Researcher: The binder covers a surface of helices and loops on tRNA (guanine-N(7)-)-methyltransferase from unclassified Spartobacteria, where a nonpolar patch is bordered by charged side chains.

The target sequence is: MEMLPQIPTGHTETPTSFPSTWLESSAAPLEIDFGCHRGAFLIGMAALHPGSNFLGIEKQSDRVARCNARAGRLGLSNAAAVTGLGSESLAVLPAACVSVFHLYFPDPWPKRRHSSRRVFQKKFLEEIRRVLRSDGILRIMTDDAPYFAEMRELTRVGWMDSPWDDGRETVLTAFEKTFRNRGQSPHQAALKPI

The starting minibinder, 93 residues long, is: MSKKERKKLKRLLRVAKKLAEIIEENPSDDSNDEDVDVTFQIILHRVKFFPLSSEAQELKKKAGDRSLSKKDRVREAKKLLAILEELIKESEQ

Co-folded model of the target and the binder:
């Protein structure tokens, strides 16, 4: 196993890393699943798209360990997860190395006294812009309308809307199906840096 | 179907099969709920390469039927995966 620096978390560390070759200029496109949870999206996308590398960043180290164990059992060398929290977790990534940044259902922290815990703030957006390629895409999705409105305000300047449907096969439909069965659609946007 | 496309499809079906096996090893593990959906999504992306018999179409319907238990959906999905694997082998002859 190739070793990379662990992303600082402030939580219990898991000795999990991803290949350093993913950061080379000649590497396959790199996509981030920020908050990959138990890895369903991460694993499914890595299976569907062997020509891209998928890195999950997840705050709970036991979930990270399960994702990596599952990727290994499935033979998916293009999927890996690391423990990370907040904008600091992006510091190990060089500028302009990410082709797609997925931020799906981040914790909304609806009480005002908890608003500093929301990850989608100016500093985090600056780190996303730094790691994204100039032709890269930030994809956001949430079921929390107030949080989505805040995300839209933060991206009003410096970002341009792009079509959500990029013509690519995805496993995201499983999550969307739950909301459509209730007659609801999540709030979503695909954004290019400008 | 090209040789590259066939290799990619084989990889996907192998992954779906292994994921179904993981689910069956511990069917009471709630963390596997999303894995059922991922398995089904992988199958859905690939059935478009094959004309499906009425038996295979019924398996597809059952594998996606949320009124069935996780165990039953995975069982039907595995039957469909076996059919797809056989169709790929036939296309190599």
């Amino acid at each position: 196993m190739e070793m990379l620096p662990q992303i600082p978390t402030g939580h219990t560390e898991t000795p999990t890393s991803f290949p350093s070759t993913w950061l080379e200029s000649s590497a396959a496109p790199l996509e981030i699943d920020f908050g990959c949870h138990r890895g369903a999206f991460l694993i499914g996308m890595a299976a569907l798209h062997p020509g891209s590398n998928f890195l999950g960043i997840e705050k709970q180290s036991d979930r990270v360990a399960r994702c990596n164990a599952r990727a290994g059992r499935l033979g998916l060398s293009n999927a890996a997860a690391v423990t990370g929290l907040g904008s600091e977790s992006l510091a190990v990534l060089p500028a302009a190395c990410v082709s797609v940044f997925h931020l799906y259902f981040p914790d909304p922290w609806p009480k005002r006294r908890h608003s500093s815990r929301r990850v989608f703030q100016k500093k985090f957006l600056e780190e996303i812009r730094r790691v994204l390629r100039s032709d890269g895409i930030l994809r956001i999705m949430t079921d929390d309308a107030p949080y989505f409105a805040e995300m839209r305000e933060l991206t009003r300047v410096g970002w341009m809307d792009s079509p959500w449907d990029d013509g690519r096969e995805t496993v995201l439909t499983a999550f969307e199906k739950t909301f459509r069965n209730r007659g609801q659609s999540p709030h979503q946007a695909a954004l290019k840096p400008i | 179907m090209s040789k590259k496309e066939r290799k990619k499809l084989k990889r996907l079906l192998r992954v779906a099969k292994k994921l179904a096996e993981i689910i069956e090893e511990n069917p009471s593990d709630d963390s596997n709920d999303e894995d059922v959906d991922v398995t089904f999504q992988i199958i859905l992306h690939r059935v478009k390469f094959f004309p499906l018999s009425s038996e295979a179409q019924e398996l597809k319907k059952k594998a996606g039927d949320r009124s069935l238990s996780k165990k039953d959906r995975v069982r039907e999905a595995k039957k469909l995966l076996a059919i797809l694997e056989e169709l790929i082998k036939e296309s190599e002859q």

How do they meet?

Modeller: The binder's first helix lies against target Ala47, Leu48 and Leu74, while its second runs from target Arg66 and Arg70 across to Glu169. All structures and outcomes here are computed, with nothing measured in a lab. Each step is compared with the parent sequence, the best design up to that point.

Researcher: Is the binder improved by Pro27Ile?

Modeller: It appears not; predicted binding worsens greatly. Binder Pro27 sits in a loop with no lasting target contact, and the variant cannot be placed reliably. Proline's rigidity may help shape the loop, but the contacts offer no explanation.

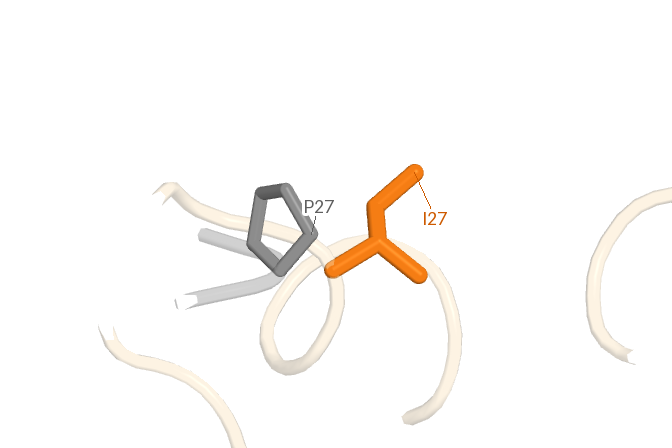
Pro27Ile overlaid on the parent's pose, with the old side chain gray and the new one orange; target residues, blue in close-ups, are too distant to appear. Throughout, dashed lines are the polar contacts of just the one model drawn; the description keeps to bonds found in a majority of the models.

Researcher: Would Arg66Phe, in a binder loop, make it bind any differently from the parent sequence?

Modeller: Yes, far more weakly, by prediction. Binder Arg66 only grazes target Thr178, yet with phenylalanine no dependable binding arrangement emerges. An aromatic ring may be a poor match for these polar surroundings.

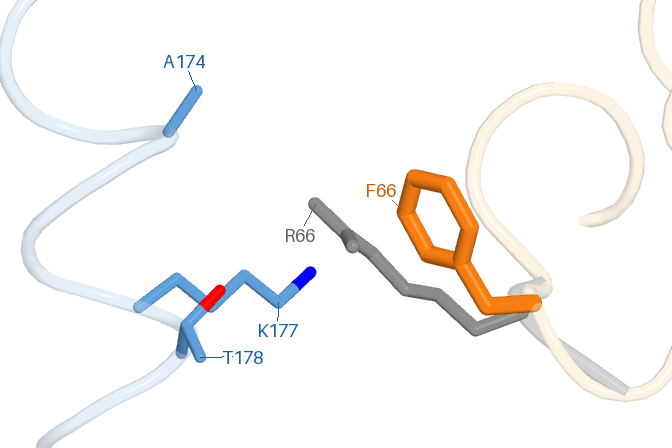
Arg66Phe overlaid on the parent's pose, near target Ala174, Lys177 and Thr178.

Researcher: Is Arg11Ile with Leu19Lys expected to enhance or reduce affinity?

Modeller: It is expected to reduce it sharply. In the binder's first helix, Arg11 hydrogen-bonds to the backbone of target Ala47 and rests on Pro50, while binder Leu19 meets target Leu74. The variant's placement is uncertain. Isoleucine cannot make that hydrogen bond, and lysine brings charge to a nonpolar patch, so either could be responsible.

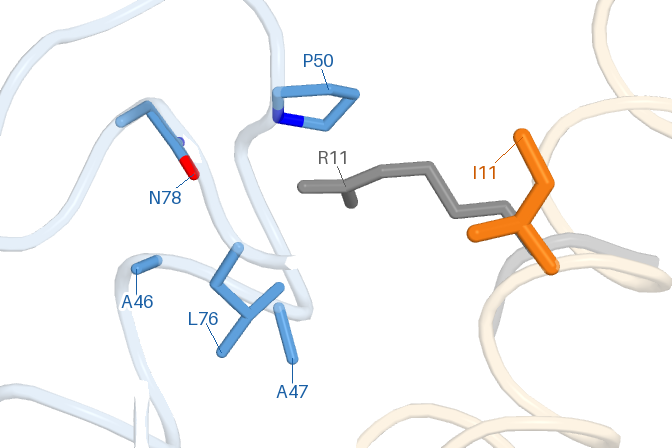
Arg11Ile overlaid on the parent's pose, near target Ala47, Pro50 and Leu76.

Researcher: Assess whether Ser31Thr damages binding.

Modeller: It doesn't; predicted binding improves, and the mutation is carried forward. Ser31, in the binder's second helix, hydrogen-bonds to target Arg66. Threonine bonds to that arginine through its backbone and also leans on target Arg38, plausibly helped by its extra methyl group. Nearby, target Arg66 exchanges binder Asp29 for Asn32 and Asp35, binder Glu34 reaches target Ala174, and Asp35 loses its close packing against target Arg70. The gain may reflect this whole rearrangement.

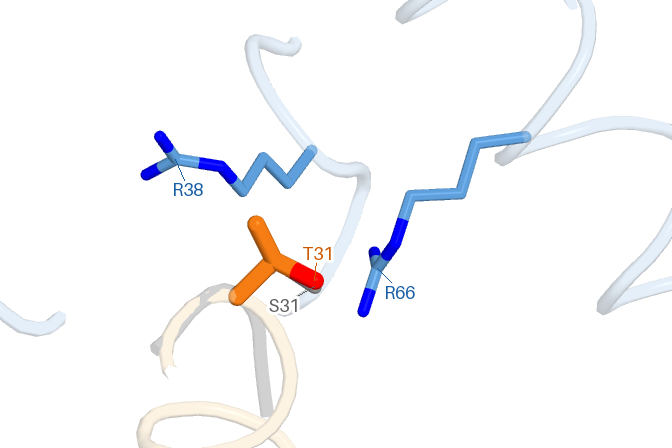
Ser31Thr with target Arg38 and Arg66.

Researcher: How would you rate Leu19Trp?

Modeller: Very harmful to this parent sequence, the prediction says. Binder Leu19 sits against target Leu74, and with tryptophan the complex has no convincing geometry. The larger ring may be hard to accommodate in this particular sequence, though the contacts don't establish that.

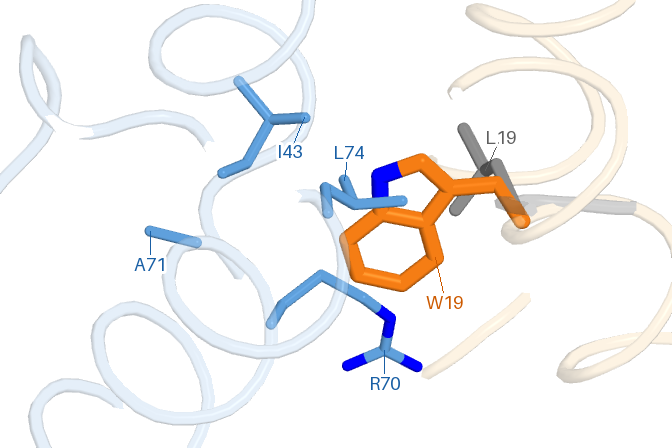
Leu19Trp overlaid on the parent's pose, among target Ile43, Arg70, Ala71 and Leu74.

Researcher: Is the binder improved by Arg66Glu?

Modeller: It appears so; modelled binding strengthens, and this joins the parent sequence. The binder's arginine lies near target Lys177, putting positive charges together. Glutamate forms a salt bridge with that lysine and a hydrogen bond to target Asn181, so repulsion probably gives way to attraction.

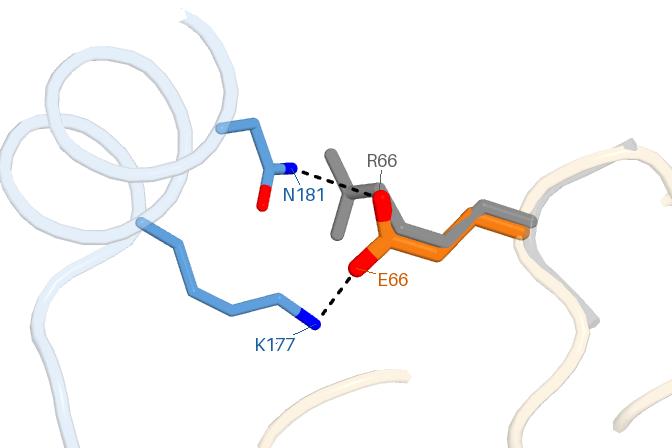
Arg66Glu with target Lys177 and Asn181.

Researcher: Would Gln41Met together with Glu66Gln change how it binds?

Modeller: Yes, it is predicted to bind much more weakly. Gln41, in the binder's second helix, touches target Val171 and hydrogen-bonds to the backbone of Leu172. Methionine lacks the amide for that bond, while glutamine at binder position 66 lacks the charge to pair with target Lys177. The variant has no trustworthy placement, and the mutations' effects cannot be separated.

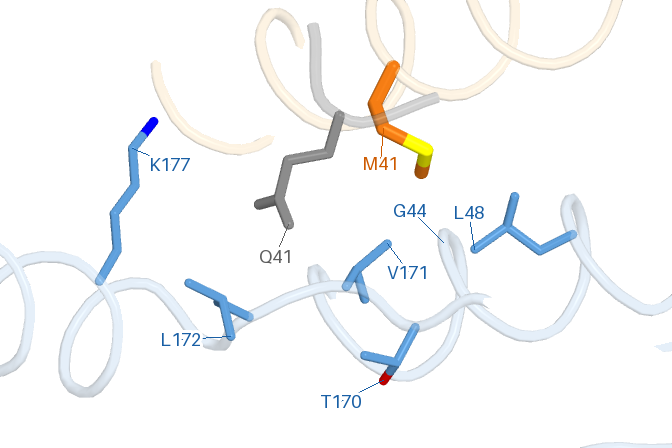
Gln41Met with target Thr170, Val171, Leu172 and Lys177.

Researcher: Should we expect Asp35Glu to raise or lower affinity?

Modeller: It is expected to lower it greatly. Asp35, in the binder's second helix, forms salt bridges with target Arg66 and Arg70. Glutamate keeps no steady contact, and binder Ile22 also comes away from target Leu74. Since the charge is unchanged, the extra methylene probably puts the carboxylate out of position.

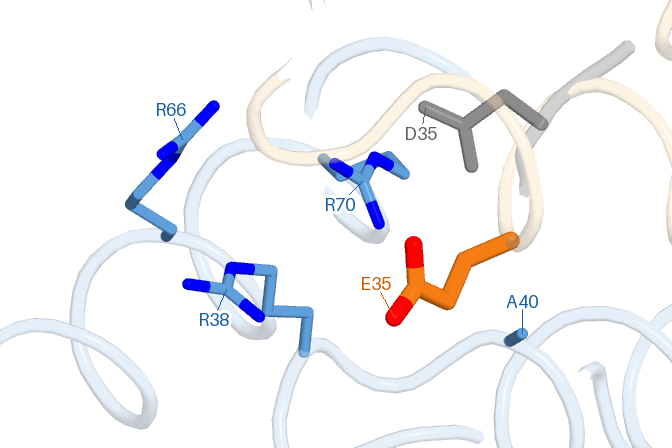
Asp35Glu with target Arg38, Ala40, Arg66 and Arg70.

Researcher: Does combining Val15Ile and Glu66Lys damage binding?

Modeller: It does; predicted binding suffers. In the binder's first helix, Val15 touches target Ala47 and Leu74, whereas isoleucine touches Ala47 and Leu76. Binder Lys66 gives up glutamate's bonds to target Lys177 and Asn181 and merely brushes Lys177. The charge reversal is a plausible cause, but this step doesn't isolate it.

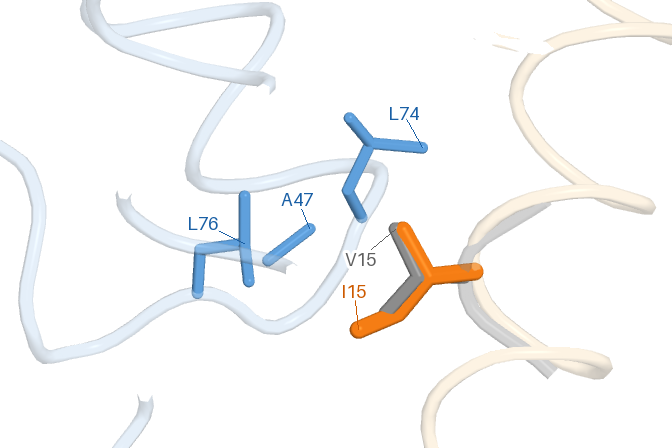
Val15Ile with target Ala47, Leu74 and Leu76.

Researcher: Rate Leu19Trp paired with Asp37Glu.

Modeller: Most likely beneficial, going by the prediction, and both are kept. Where binder Leu19 touches only target Leu74, tryptophan also covers Ile43 and Gly44. In the second helix, binder Glu37 retains aspartate's packing and salt bridge with target Lys177, and binder Val38 gains contact with target Val171.

Broader nonpolar coverage may help, yet Leu19Trp alone fares badly in the earlier parent sequence. Glu37, the Glu66 acquired since, or both may let the ring settle, so neither new mutation can take the credit alone.

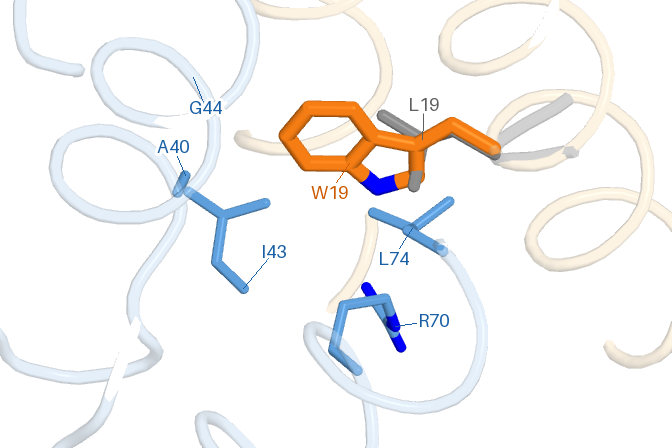
Leu19Trp with target Ala40, Ile43, Gly44, Arg70 and Leu74.

Researcher: Does Gln41Glu improve the binder?

Modeller: It appears not; computed binding falls steeply, with no reliable fit to the target. Binder Gln41 lies against target Val171 and Leu172 and hydrogen-bonds to the latter's backbone. Glutamate has a similar shape but is charged and cannot donate a hydrogen bond, which suggests the neutral amide matters.

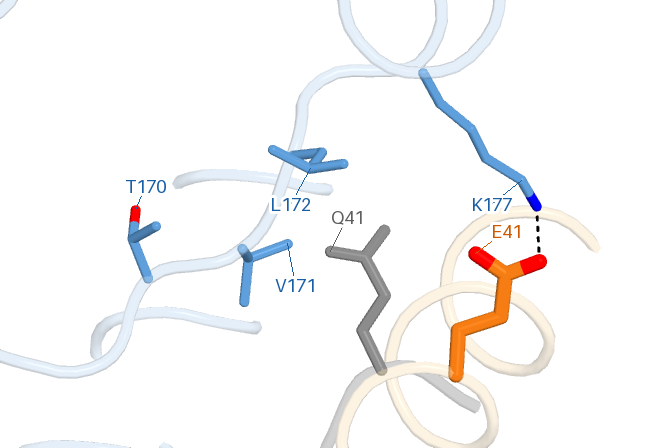
Gln41Glu with target Thr170, Val171, Leu172 and Lys177.

Researcher: Would Asp35Glu make a difference in the current parent sequence?

Modeller: Yes, predicted binding is again far weaker. Here binder Asp35 pairs with target Arg70, and with glutamate the binder's position becomes uncertain. The intervening mutations don't seem to make the longer side chain acceptable.

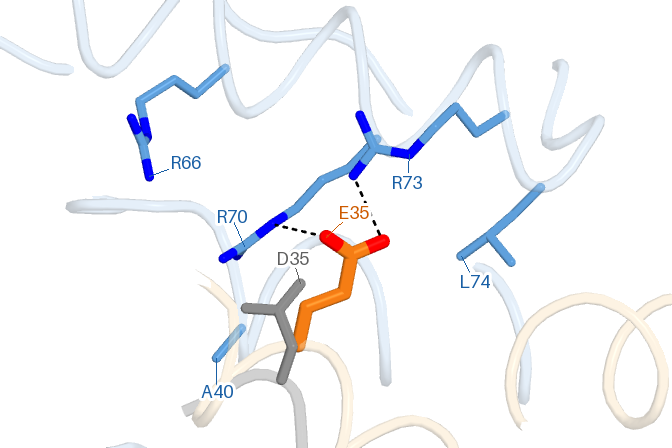
Asp35Glu with target Arg66, Arg70, Arg73 and Leu74.

Researcher: Is Leu9Ala expected to be affinity-enhancing or affinity-reducing?

Modeller: It is expected to be enhancing, and it enters the parent sequence. Neither leucine nor alanine at this position in the binder's first helix touches the target consistently, so the contacts don't explain the gain.

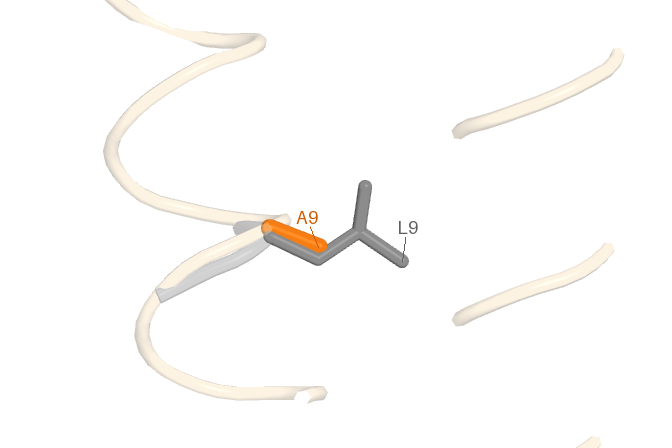
Leu9Ala, with no target residue near enough to be drawn.

Researcher: Assess whether Glu34Thr harms binding.

Modeller: It does; modelled binding declines. Glu34, in the binder's second helix, rests on target Ala174, while threonine meets Ala40 instead. Binder Asn32 and the backbone of Thr31 also lose their hydrogen bonds to target Arg66. Threonine branches close to the backbone and suits helices less well, so it may disturb this stretch.

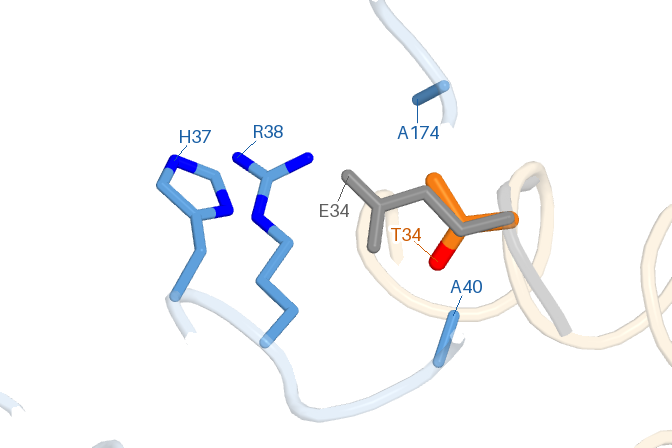
Glu34Thr with target His37, Arg38, Ala40 and Ala174.

Researcher: How do you rate Pro27Ile plus Asp35Glu?

Modeller: Most likely very harmful, as the predicted complex loses any clear arrangement. Binder Pro27 has no steady target partner, while Asp35 bridges target Arg66 and Arg70. Each mutation is unfavorable alone in earlier steps, so both may contribute. The parent sequence stands.

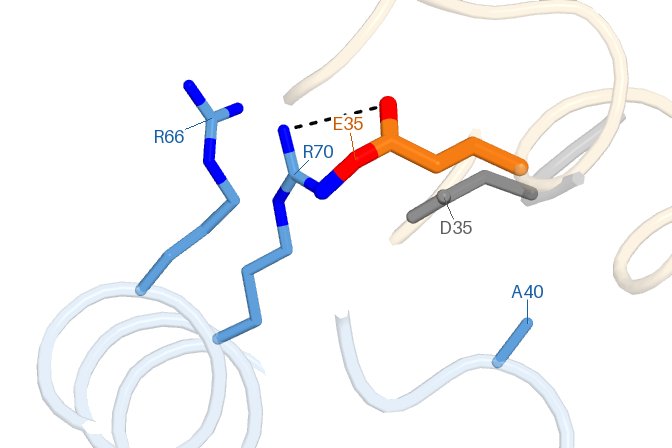
Asp35Glu with target Ala40, Arg66 and Arg70.

Researcher: Which design comes out best overall?

Modeller: The one carrying Leu9Ala, Leu19Trp, Ser31Thr, Asp37Glu and Arg66Glu. It is predicted to bind far better than the starting design, with a confidently modelled interface.

Its sequence is: MSKKERKKAKRLLRVAKKWAEIIEENPSDDTNDEDVEVTFQIILHRVKFFPLSSEAQELKKKAGDESLSKKDRVREAKKLLAILEELIKESEQ

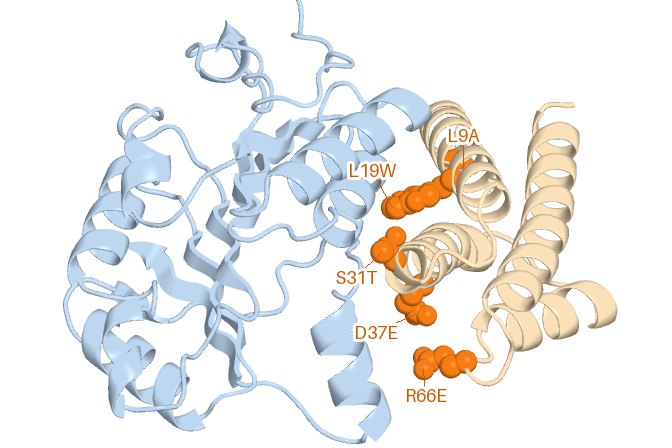
The final complex, with the target pale blue, the binder pale orange and side chains that differ from the start as orange spheres.

Researcher: What does this target want from a binder?

Modeller: The predictions favor a nonpolar face on the binder's first helix, with Leu12, Val15, Trp19 and Ile22 covering the patch around target Ala47 and Leu74. Tryptophan is favored only in the designs that also carry Glu37 and Glu66.

On the second helix, they favor threonine at 31 beside target Arg38, a short acidic aspartate at 35 for target Arg66 and Arg70, and glutamine's amide at 41 for the backbone of target Leu172. They prefer glutamate to threonine at binder position 34, and place acids at binder positions 37 and 66 around target Lys177. Binder Glu25 pairs with target Arg73, and binder Arg46 and Lys48 with target Glu169, though no step probes those positions.

In the binder, the predictions argue against lengthening Asp35, replacing Gln41, putting a positive or aromatic side chain at 66, or exchanging the loop's Pro27 for isoleucine. They favor matching the target's charges with side chains whose reach and hydrogen bonding also fit.